# Reading a Nanobody Interface, One Trial at a Time

The target is a bacterial thioesterase domain-containing protein.

Target sequence: MSEHKPPTHEDVIEYLRDIEPRTVHQTLGLRITRFAAEGCVVETEVDARLFQHAGIVHGGIYALMAESAASTAAAFAVDVSQFRVAGQEISCSHVRPATGGSLRAEARLIHRGKSSLVYLADVENDGKLVSTCRITMAVRPLAG

Starting nanobody, numbered sequentially from its first residue: EVQLVESGGGLVQAGGSLRLSCVASGITYLTDYMAWYRQPPGNERDWVATILGTKLWYADSVKGRFTVSRDNAKNTLYLQMNSLEPEDTATYYCWDDFRDIWGQGTLVTVSS

In silico complex, binder last:
Amino acid sequence: MSEHKPPTHEDVIEYLRDIEPRTVHQTLGLRITRFAAEGCVVETEVDARLFQHAGIVHGGIYALMAESAASTAAAFAVDVSQFRVAGQEISCSHVRPATGGSLRAEARLIHRGKSSLVYLADVENDGKLVSTCRITMAVRPLAG
Amino acid sequence: EVQLVESGGGLVQAGGSLRLSCVASGITYLTDYMAWYRQPPGNERDWVATILGTKLWYADSVKGRFTVSRDNAKNTLYLQMNSLEPEDTATYYCWDDFRDIWGQGTLVTVSS
């Protein structure tokens, strides 16, 4: 008579939308605009909250957006009733500054392994590449 | 170091009630994704209930009789167990899904 009914992927999406205003996404004006296992998108409008001292977007913002997109997508790439994912590594090459307009980070799955998922994520400012990133997500079975 | 510690178990007559507590230490709060499991004697661990944010799910065998709640100020998750039956006899565990950690368990024995 044992039964296990963990939240579904749809329940996780609803939770993520519900909690987003209480996370760093609210603080920095970021929002998740697509939820999918093959890729998620994080977007924001550039304003002074995102600037480093020299008046351009801090490179860490690109990394944060890329990791949020990859981490969100990874939750849909596994059976959340049996596995958990966590960020393990992120590597980014920041290739252009940004001072205004919109930022869009899109993560896409490029490798699915037993214990890892690898995403590429490009960050664009009004359609121009500002950062290209690779994110490794660790996959662990749930304890017990 | 984060630990979960269950308490509130004991011996109770059928039809009675118990309130289990799961307290987190070494952190400022329980995460939004917690669960209760139970392990009847000689059996595997069974899912009892889950909380994710404000949403709750219950196993069919406990629905209507058990209620999960939390007190974030005390860093505590509760399982209110009413209308207990002998089949509810088990060691009860809390589990923090986001952190993937288990408590040590608290024994509930329901006598007929």
């Amino acid at each position: 008579m044992s039964e296990h009914k963990p939240p579904t992927h749809e329940d996780v999406i609803e939770y993520l939308r519900d909690i987003e205003p209480r996370t760093v996404h609210q603080t920095l004006g970021l929002r998740i605009t697509r939820f999918a296992a093959e890729g998620c998108v994080v977007e924001t409008e550039v304003d002074a909250r995102l600037f480093q001292h020299a008046g351009i977007v801090h490179g860490g913002i690109y990394a944060l957006m890329a990791e949020s997109a990859a981490s969100t997508a990874a939750a849909f790439a596994v059976d959340v009733s049996q596995f958990r994912v966590a960020g393990q590594e992120i590597s980014c090459s920041h290739v252009r500054p940004a001072t205004g307009g919109s930022l869009r980070a899109e993560a896409r799955l490029i490798h699915r392994g037993k214990s890892s998922l690898v995403y590429l994520a490009d960050v664009e400012n009004d359609g121009k590449l500002v950062s290209t990133c690779r994110i490794t997500m660790a996959v662990r079975p749930l304890a017990g | 170091e984060v630990q979960l510690v269950e308490s509130g178990g004991g011996l109770v007559q059928a039809g009675g009630s118990l309130r289990l507590s799961c307290v987190a230490s070494g952190i400022t709060y329980l995460t939004d994704y917690m669960a209760w499991y139970r392990q009847p004697p000689g059996n595997e661990r069974d899912w009892v209930a889950t909380i994710l944010g404000t949403k709750l799910w219950y196993a069919d065998s406990v629905k209507g009789r058990f209620t999960v709640s939390r007190d974030n100020a005390k860093n505590t998750l509760y399982l209110q167990m009413n209308s207990l039956e002998p089949e509810d006899t088990a060691t009860y565990y809390c589990w923090d899904d986001f952190r993937d950690i288990w408590g040590q368990g608290t024994l509930v024995t329901v006598s007929s």

Every structure and binding outcome below is a computational estimate drawn from predicted interfaces; nothing has been measured.

## Trial 1: D97R + F98W

Now, when it comes to D97R + F98W, binding to the target is predicted to get better. Both residues sit in CDR3. D97 formed a salt bridge with the target's R84; R97 instead uses its side chain to hydrogen-bond to the backbone of V80 and F83, and lies against R84 and L142. The binder's D100 now takes up the salt bridge with R84, which probably offsets placing one arginine beside another. W98 stacks against Y15, as F98 did. Both mutations are carried forward.

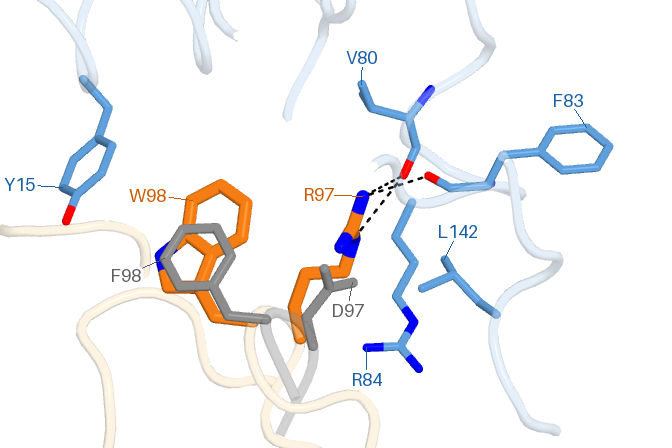
Close-up of D97R + F98W, with the old side chains in gray, the new ones in orange and target residues Y15, V80, F83, R84 and L142 in blue. Only one of the repeated predictions is pictured each time, with dashes for its possible hydrogen bonds; the description keeps to bonds found in a majority of the models.

## Trial 2: G53P + R97K

Versus the running best, the G53P + R97K variant is probably the weaker binder, by a wide margin. G53, in CDR2, only grazes Y15, while R97 holds the backbone of V80 and F83. With both changed, the model finds no placement it can trust. Lysine keeps the positive charge but has fewer hydrogen-bonding groups than arginine, which may matter here. Proline also stiffens the CDR2 loop, so the blame can't be assigned. The running best stands.

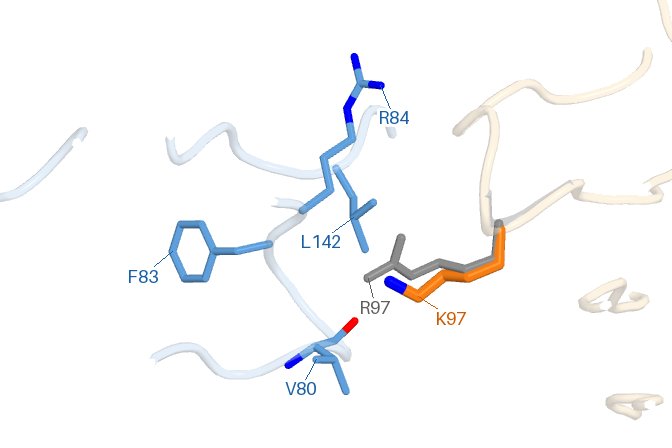
Close-up of R97K, laid onto the earlier pose, with target residues V80, F83, R84 and L142.

## Trial 3: Y33D + L52I + G53L

Relative to the running best, Y33D + L52I + G53L makes the predicted interaction with the target much weaker. Y33, in CDR1, rests on P7; L52, in CDR2, touches P7, V12 and Y15; G53 lies at the edge of Y15. The variant has no reliable pose. Y33D puts a charge where an aromatic ring met proline, a plausible cost, though the three changes can't be separated. None is kept.

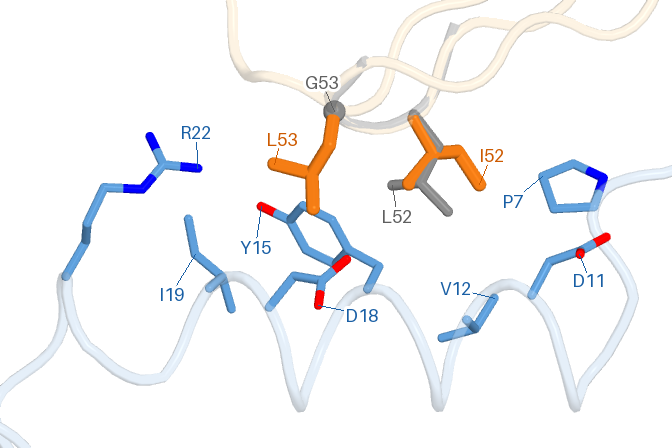
Close-up of L52I + G53L, laid onto the earlier pose, with target residues including P7, V12 and Y15.

## Trial 4: L52W + W57R

Now, when it comes to L52W + W57R, binding to the target is predicted to get far worse. Both positions are in CDR2. L52 fills a greasy spot formed by P7, V12 and Y15, and W57 covers P6, P7 and D11. The model loses its confident pose. Arginine could in principle attract D11, so charge doesn't explain the loss; the bulkier W52 may simply fit poorly. The running best is unchanged.

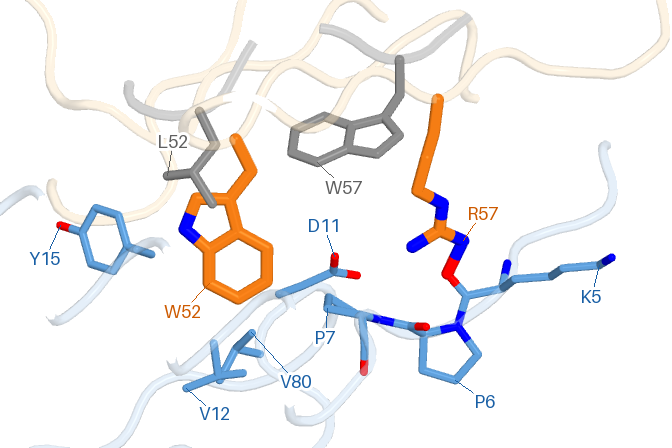
Close-up of L52W + W57R, with target residues including P6, P7, D11, V12 and Y15.

## Trial 5: W57Y + R99Y + D100M

Versus the running best, the W57Y + R99Y + D100M variant is probably a much weaker binder. W57 covers P6, P7 and D11 from CDR2. In CDR3, R99 has no steady contact, while D100 forms a salt bridge with R84 and hydrogen-bonds to the backbone of A143. No dependable pose survives. Methionine has no charge to offer R84, a likely contributor, but the trial doesn't isolate it. All three mutations are dropped.

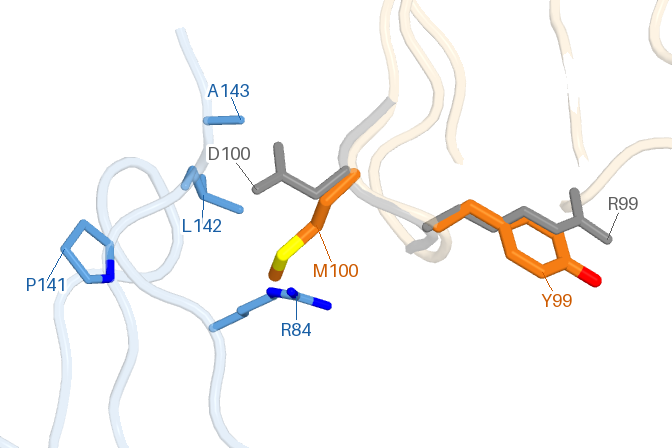
Close-up of R99Y + D100M, laid onto the earlier pose, with target residues R84, P141, L142 and A143.

## Trial 6: Y33D + L52G + K55R

Relative to the running best, Y33D + L52G + K55R makes the predicted interaction with the target far weaker. Y33 rests on P7, L52 on P7, V12 and Y15, and K55, also in CDR2, forms a salt bridge with E14. The modelled complex becomes unreliable. K55R keeps the positive charge, whereas L52G removes a whole hydrophobic side chain, so lost greasy contact is a reasonable suspect, though unproven. The earlier design remains the reference.

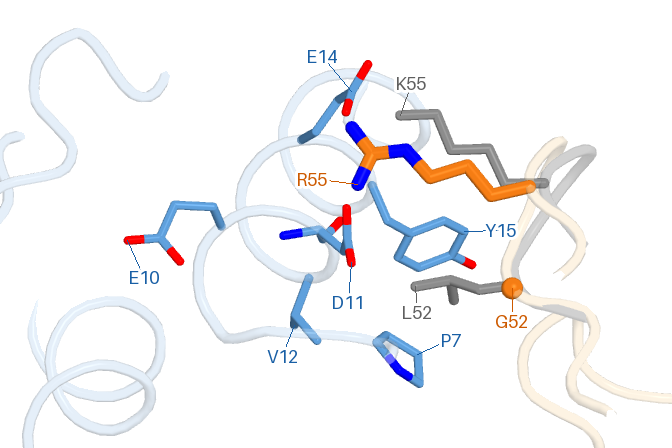
Close-up of L52G + K55R, laid onto the earlier pose, with target residues including P7, D11, V12, E14 and Y15.

## Trial 7: Y33H + G53S + R97I

Now, when it comes to Y33H + G53S + R97I, binding to the target is predicted to get far worse. Y33 touches P7, G53 hardly meets Y15, and R97 hydrogen-bonds to the backbone of V80 and F83. The variant yields no trustworthy pose. Isoleucine can't make hydrogen bonds through its side chain, which may explain part of the loss; the other two changes remain possible causes. Nothing is carried forward.

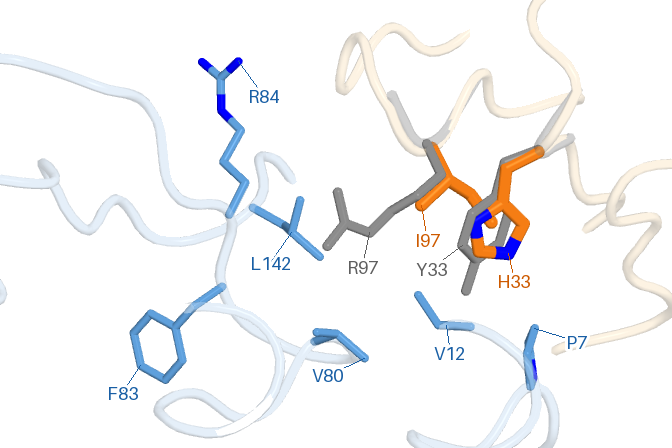
Close-up of Y33H + R97I, laid onto the earlier pose, with target residues including P7, V12, V80, F83 and R84.

## Trial 8: D32P + W95F + R97L

Versus the running best, the D32P + W95F + R97L variant is probably the weaker binder by a large margin. D32, in CDR1, hydrogen-bonds to Y15 and forms a salt bridge with R22. W95, in CDR3, lies on L142, and R97 holds the backbone of V80 and F83. The model can't place the variant confidently. Two charged side chains become uncharged, so lost polar contacts are a fair inference. The running best stays put.

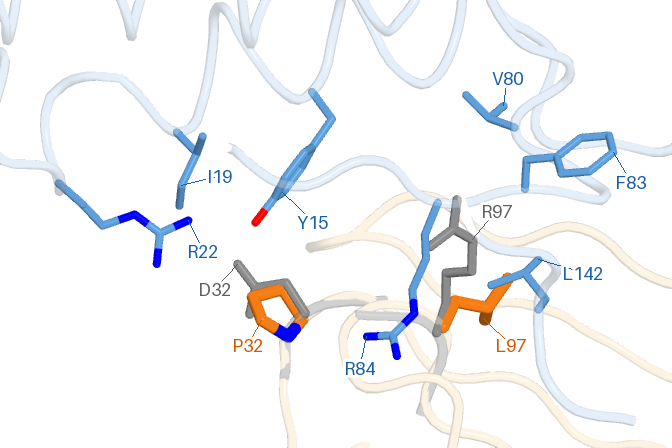
Close-up of D32P + R97L, laid onto the earlier pose, with target residues including Y15, R22, V80, F83 and R84.

## Trial 9: D32E + T50I + K55I

Relative to the running best, D32E + T50I + K55I makes the predicted interaction with the target much weaker. D32 meets Y15 and R22, T50 in CDR2 touches P7, and K55 pairs with E14. Again the pose falls apart. D32E preserves the negative charge, but K55I removes the positive charge that faced E14, a plausible penalty that this combination can't confirm. The mutations are set aside.

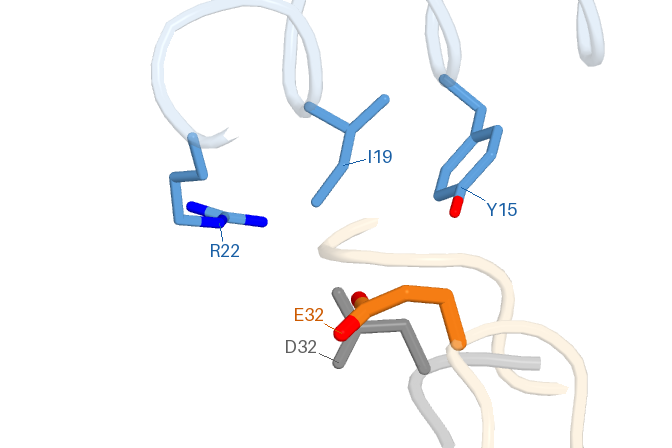
Close-up of D32E, with target residues Y15, I19 and R22.

## Trial 10: L52Y + R97K + D100T

Now, when it comes to L52Y + R97K + D100T, binding to the target is predicted to get far worse. L52 sits among P7, V12 and Y15; R97 reaches the backbone of V80 and F83; D100 bridges to R84 and the backbone of A143. No confident arrangement remains. Threonine is polar but uncharged, so it can't replace the salt bridge. That may contribute, alongside the other two changes. The reference design doesn't move.

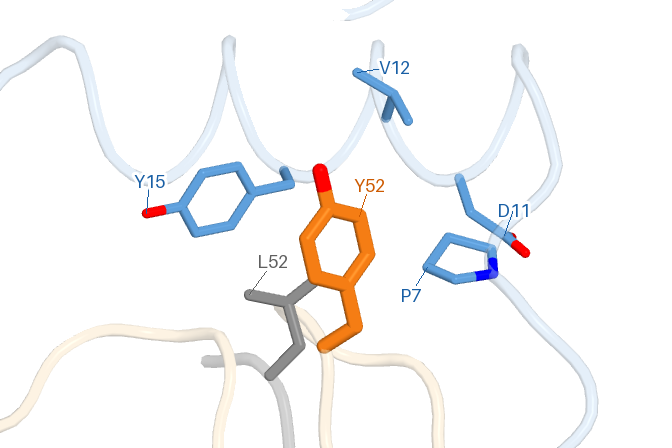
Close-up of L52Y, with target residues P7, D11, V12 and Y15.

## Trial 11: W57F + R99L

Versus the running best, the W57F + R99L variant is probably the stronger binder. In CDR2, W57 lay on P6, P7 and D11; F57 keeps P7 and D11 and touches E3 instead of P6. L52 also gains contact with D11. In CDR3, position 99 has no steady target contact before or after. A smaller aromatic ring seems to suit this patch, though R99L may share the credit. Both mutations are carried forward.

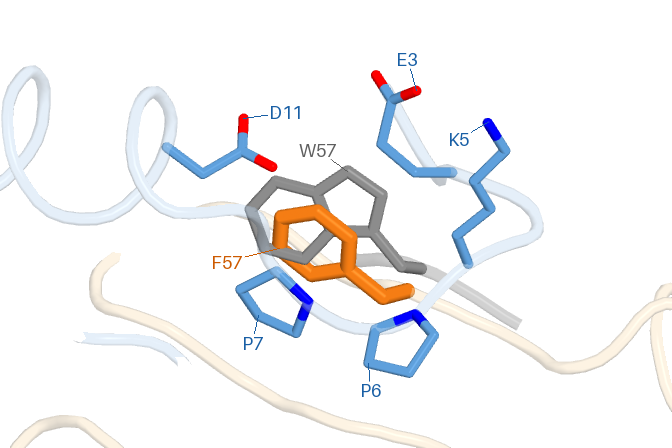
Close-up of W57F, with target residues E3, K5, P6, P7 and D11.

## Trial 12: Y29F + T54K

Relative to the running best, Y29F + T54K makes the interaction with the target neither stronger nor weaker, as far as the model can tell. Y29 is in CDR1 and T54 in CDR2, and neither position has a steady target contact in either version. Losing a hydroxyl at one and adding a positive charge at the other therefore has little to act on. Neither mutation is adopted.

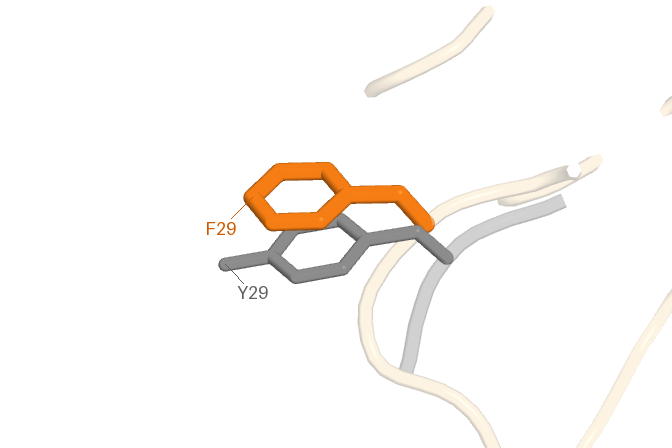
Close-up of Y29F, where no target residue is close enough to be drawn.

## Trial 13: Y29F + W98F

Now, when it comes to Y29F + W98F, binding to the target is predicted to stay about where it was. Position 29 still makes no steady contact. In CDR3, W98 stacks against Y15, and so does F98. Both are aromatic and hydrophobic, so the exchange probably preserves what this spot needs. The running best keeps Y29 and W98.

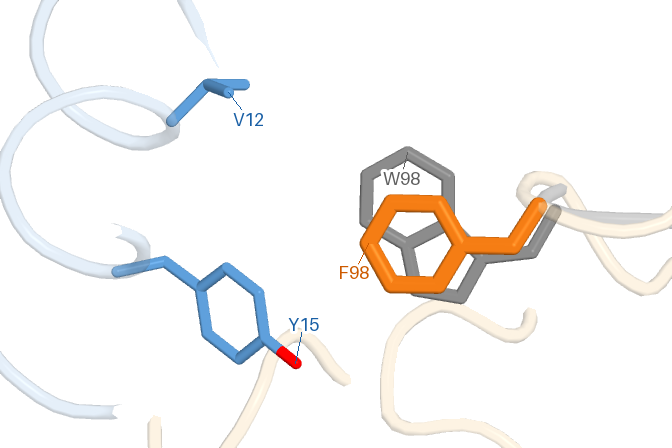
Close-up of W98F, with target residues V12 and Y15.

## Trial 14: L52I + F57K

Versus the running best, the L52I + F57K variant is probably a far weaker binder. L52 touches P7, D11, V12 and Y15, while F57 covers E3, P7 and D11. The confident pose disappears. Lysine could attract the acidic E3 and D11, yet it gives up the aromatic surface facing P7, and that may outweigh the gain. L52I could also be responsible. Neither is kept.

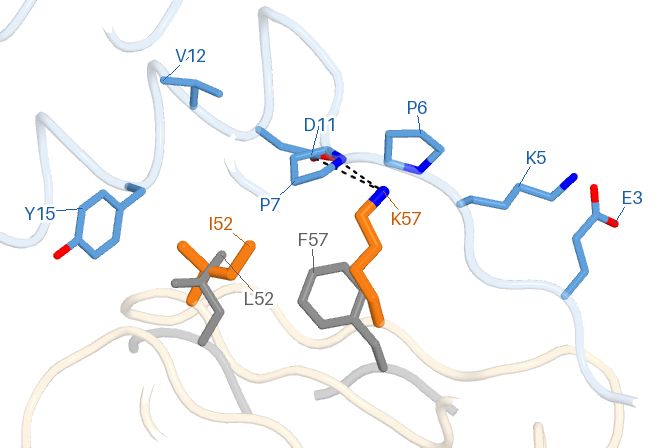
Close-up of L52I + F57K, with target residues including E3, P7, D11, V12 and Y15.

## Trial 15: T28P + Y29F + D100P

Relative to the running best, T28P + Y29F + D100P makes the predicted interaction with the target much stronger. Positions 28 and 29, in CDR1, have no steady contact before or after. D100 lay against R84, L142 and A143; P100 keeps only backbone-to-backbone hydrogen bonding with A143. Elsewhere, Y33 moves from P7 to V12 and Y15, and K63 in the framework gains H4, while W47 loses H4 and W95 loses L142. Proline's rigidity may favor this arrangement, but the contacts alone don't explain so large a gain. All three mutations are carried forward.

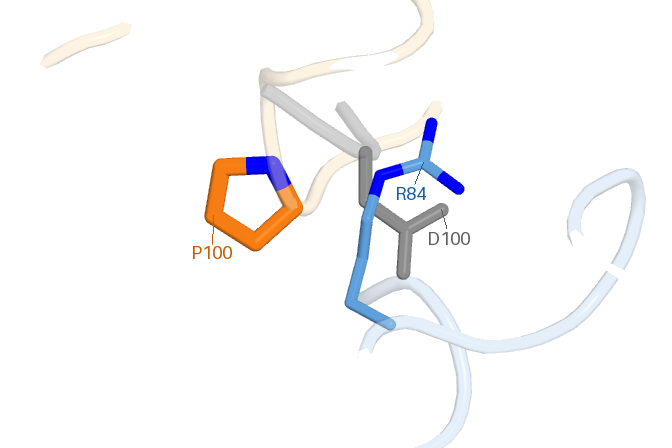
Close-up of D100P, with the old binder laid onto the new pose and target residue R84.

## Trial 16: L56M + R97E

Now, when it comes to L56M + R97E, binding to the target is predicted to get far worse. L56, in CDR2, loses its backbone pairing with M1 and E3. R97 loses V80 and its backbone hydrogen bond to R84, and the neighboring W95 and D96 lose contacts too. Glutamate should attract R84, so charge doesn't account for the result. The running best is retained.

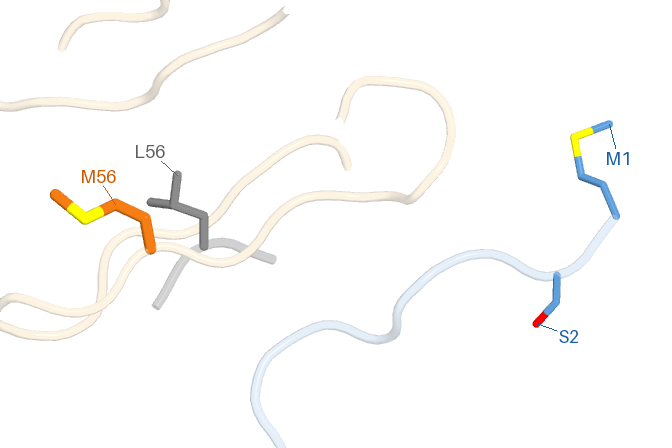
Close-up of L56M, with target residues M1 and S2.

## Trial 17: T31S + P100D

Versus the running best, the T31S + P100D variant is probably a far weaker binder. T31, in CDR1, only brushes Y15, and S31 has no steady contact. D100 regains R84, L142 and A143, yet Y33 slips back from V12 and Y15 to P7, and W95 loses its hydrogen bond to the backbone of S81. The new contacts look attractive, so they don't explain the drop; the displaced neighbors may. Neither mutation is kept.

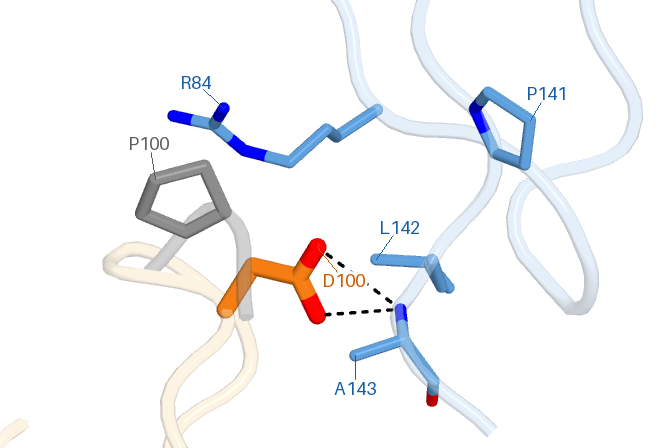
Close-up of P100D, with target residues R84, P141, L142 and A143.

## Trial 18: T31S + W98F + P100D

Relative to the running best, T31S + W98F + P100D makes the predicted interaction with the target far weaker. D100 again reaches R84, L142 and A143, and F98 stacks on Y15 where W98 only skimmed R84. Y33 once more leaves V12 and Y15 for P7, and L56 loses its backbone pairing with M1. Extra contacts in CDR3 evidently don't compensate, though no single mutation can be blamed. The running best stands.

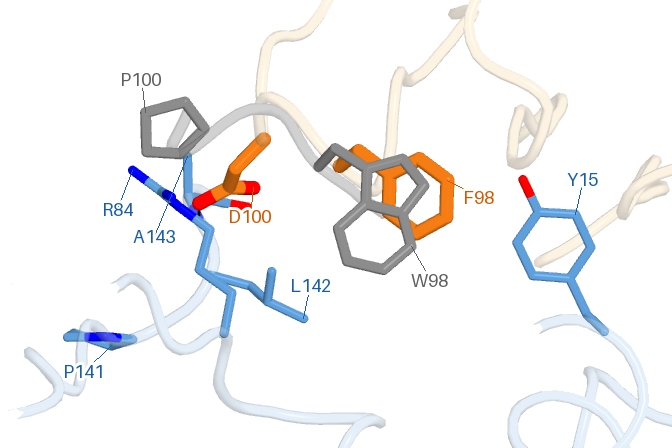
Close-up of W98F + P100D, with target residues Y15, R84, P141, L142 and A143.

## The Best Design and What This Target Wants

The best design is the one reached in trial 15. It carries T28P, Y29F, W57F, D97R, F98W, R99L and D100P, and is predicted to bind far better than the start.

Final sequence: EVQLVESGGGLVQAGGSLRLSCVASGIPFLTDYMAWYRQPPGNERDWVATILGTKLFYADSVKGRFTVSRDNAKNTLYLQMNSLEPEDTATYYCWDRWLPIWGQGTLVTVSS

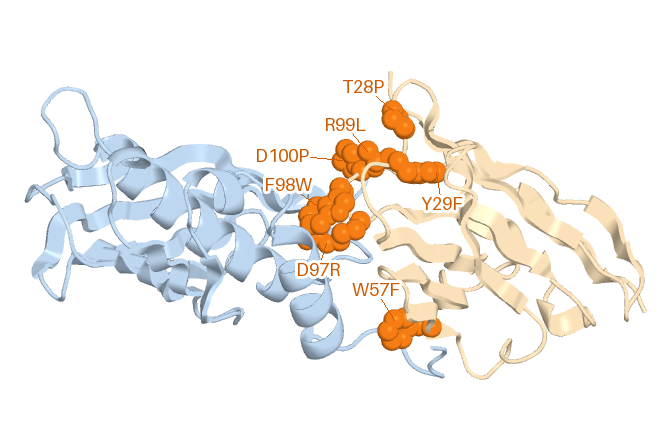
The whole final complex, with the target in pale blue, the binder in pale orange and the side chains that differ from the start as orange spheres.

The predictions favor a hydrophobic CDR2 against the target's P7, V12 and Y15. Leucine at 52 is the safest choice: isoleucine, tryptophan, glycine and tyrosine all appear in much weaker variants, though always with companions. At 57, phenylalanine is favored over tryptophan, with some doubt because R99L came along; arginine and lysine appear only in failures. Y33 supplies an aromatic surface, and aspartate or histidine there is a risk.

Next to this greasy patch, D11 and E14 call for a positive charge, which K55 provides. Losing that charge is a poor bet, and even arginine is unproven.

In CDR3, arginine at 97 is favored. Lysine, isoleucine, leucine and glutamate all accompany large losses, but none was tried alone. Position 98 accepts tryptophan or phenylalanine in the one trial where little else changed. Proline at 100 belongs to the largest gain, and both variants that restore aspartate fall far back, so it is worth keeping, even though T31S was present each time.

Finally, the backbone contacts with M1, E3, R84 and A143 deserve protection. The broadest lesson is that a new side-chain contact is no guarantee of a better predicted binder if it disturbs the neighbors that hold the interface together.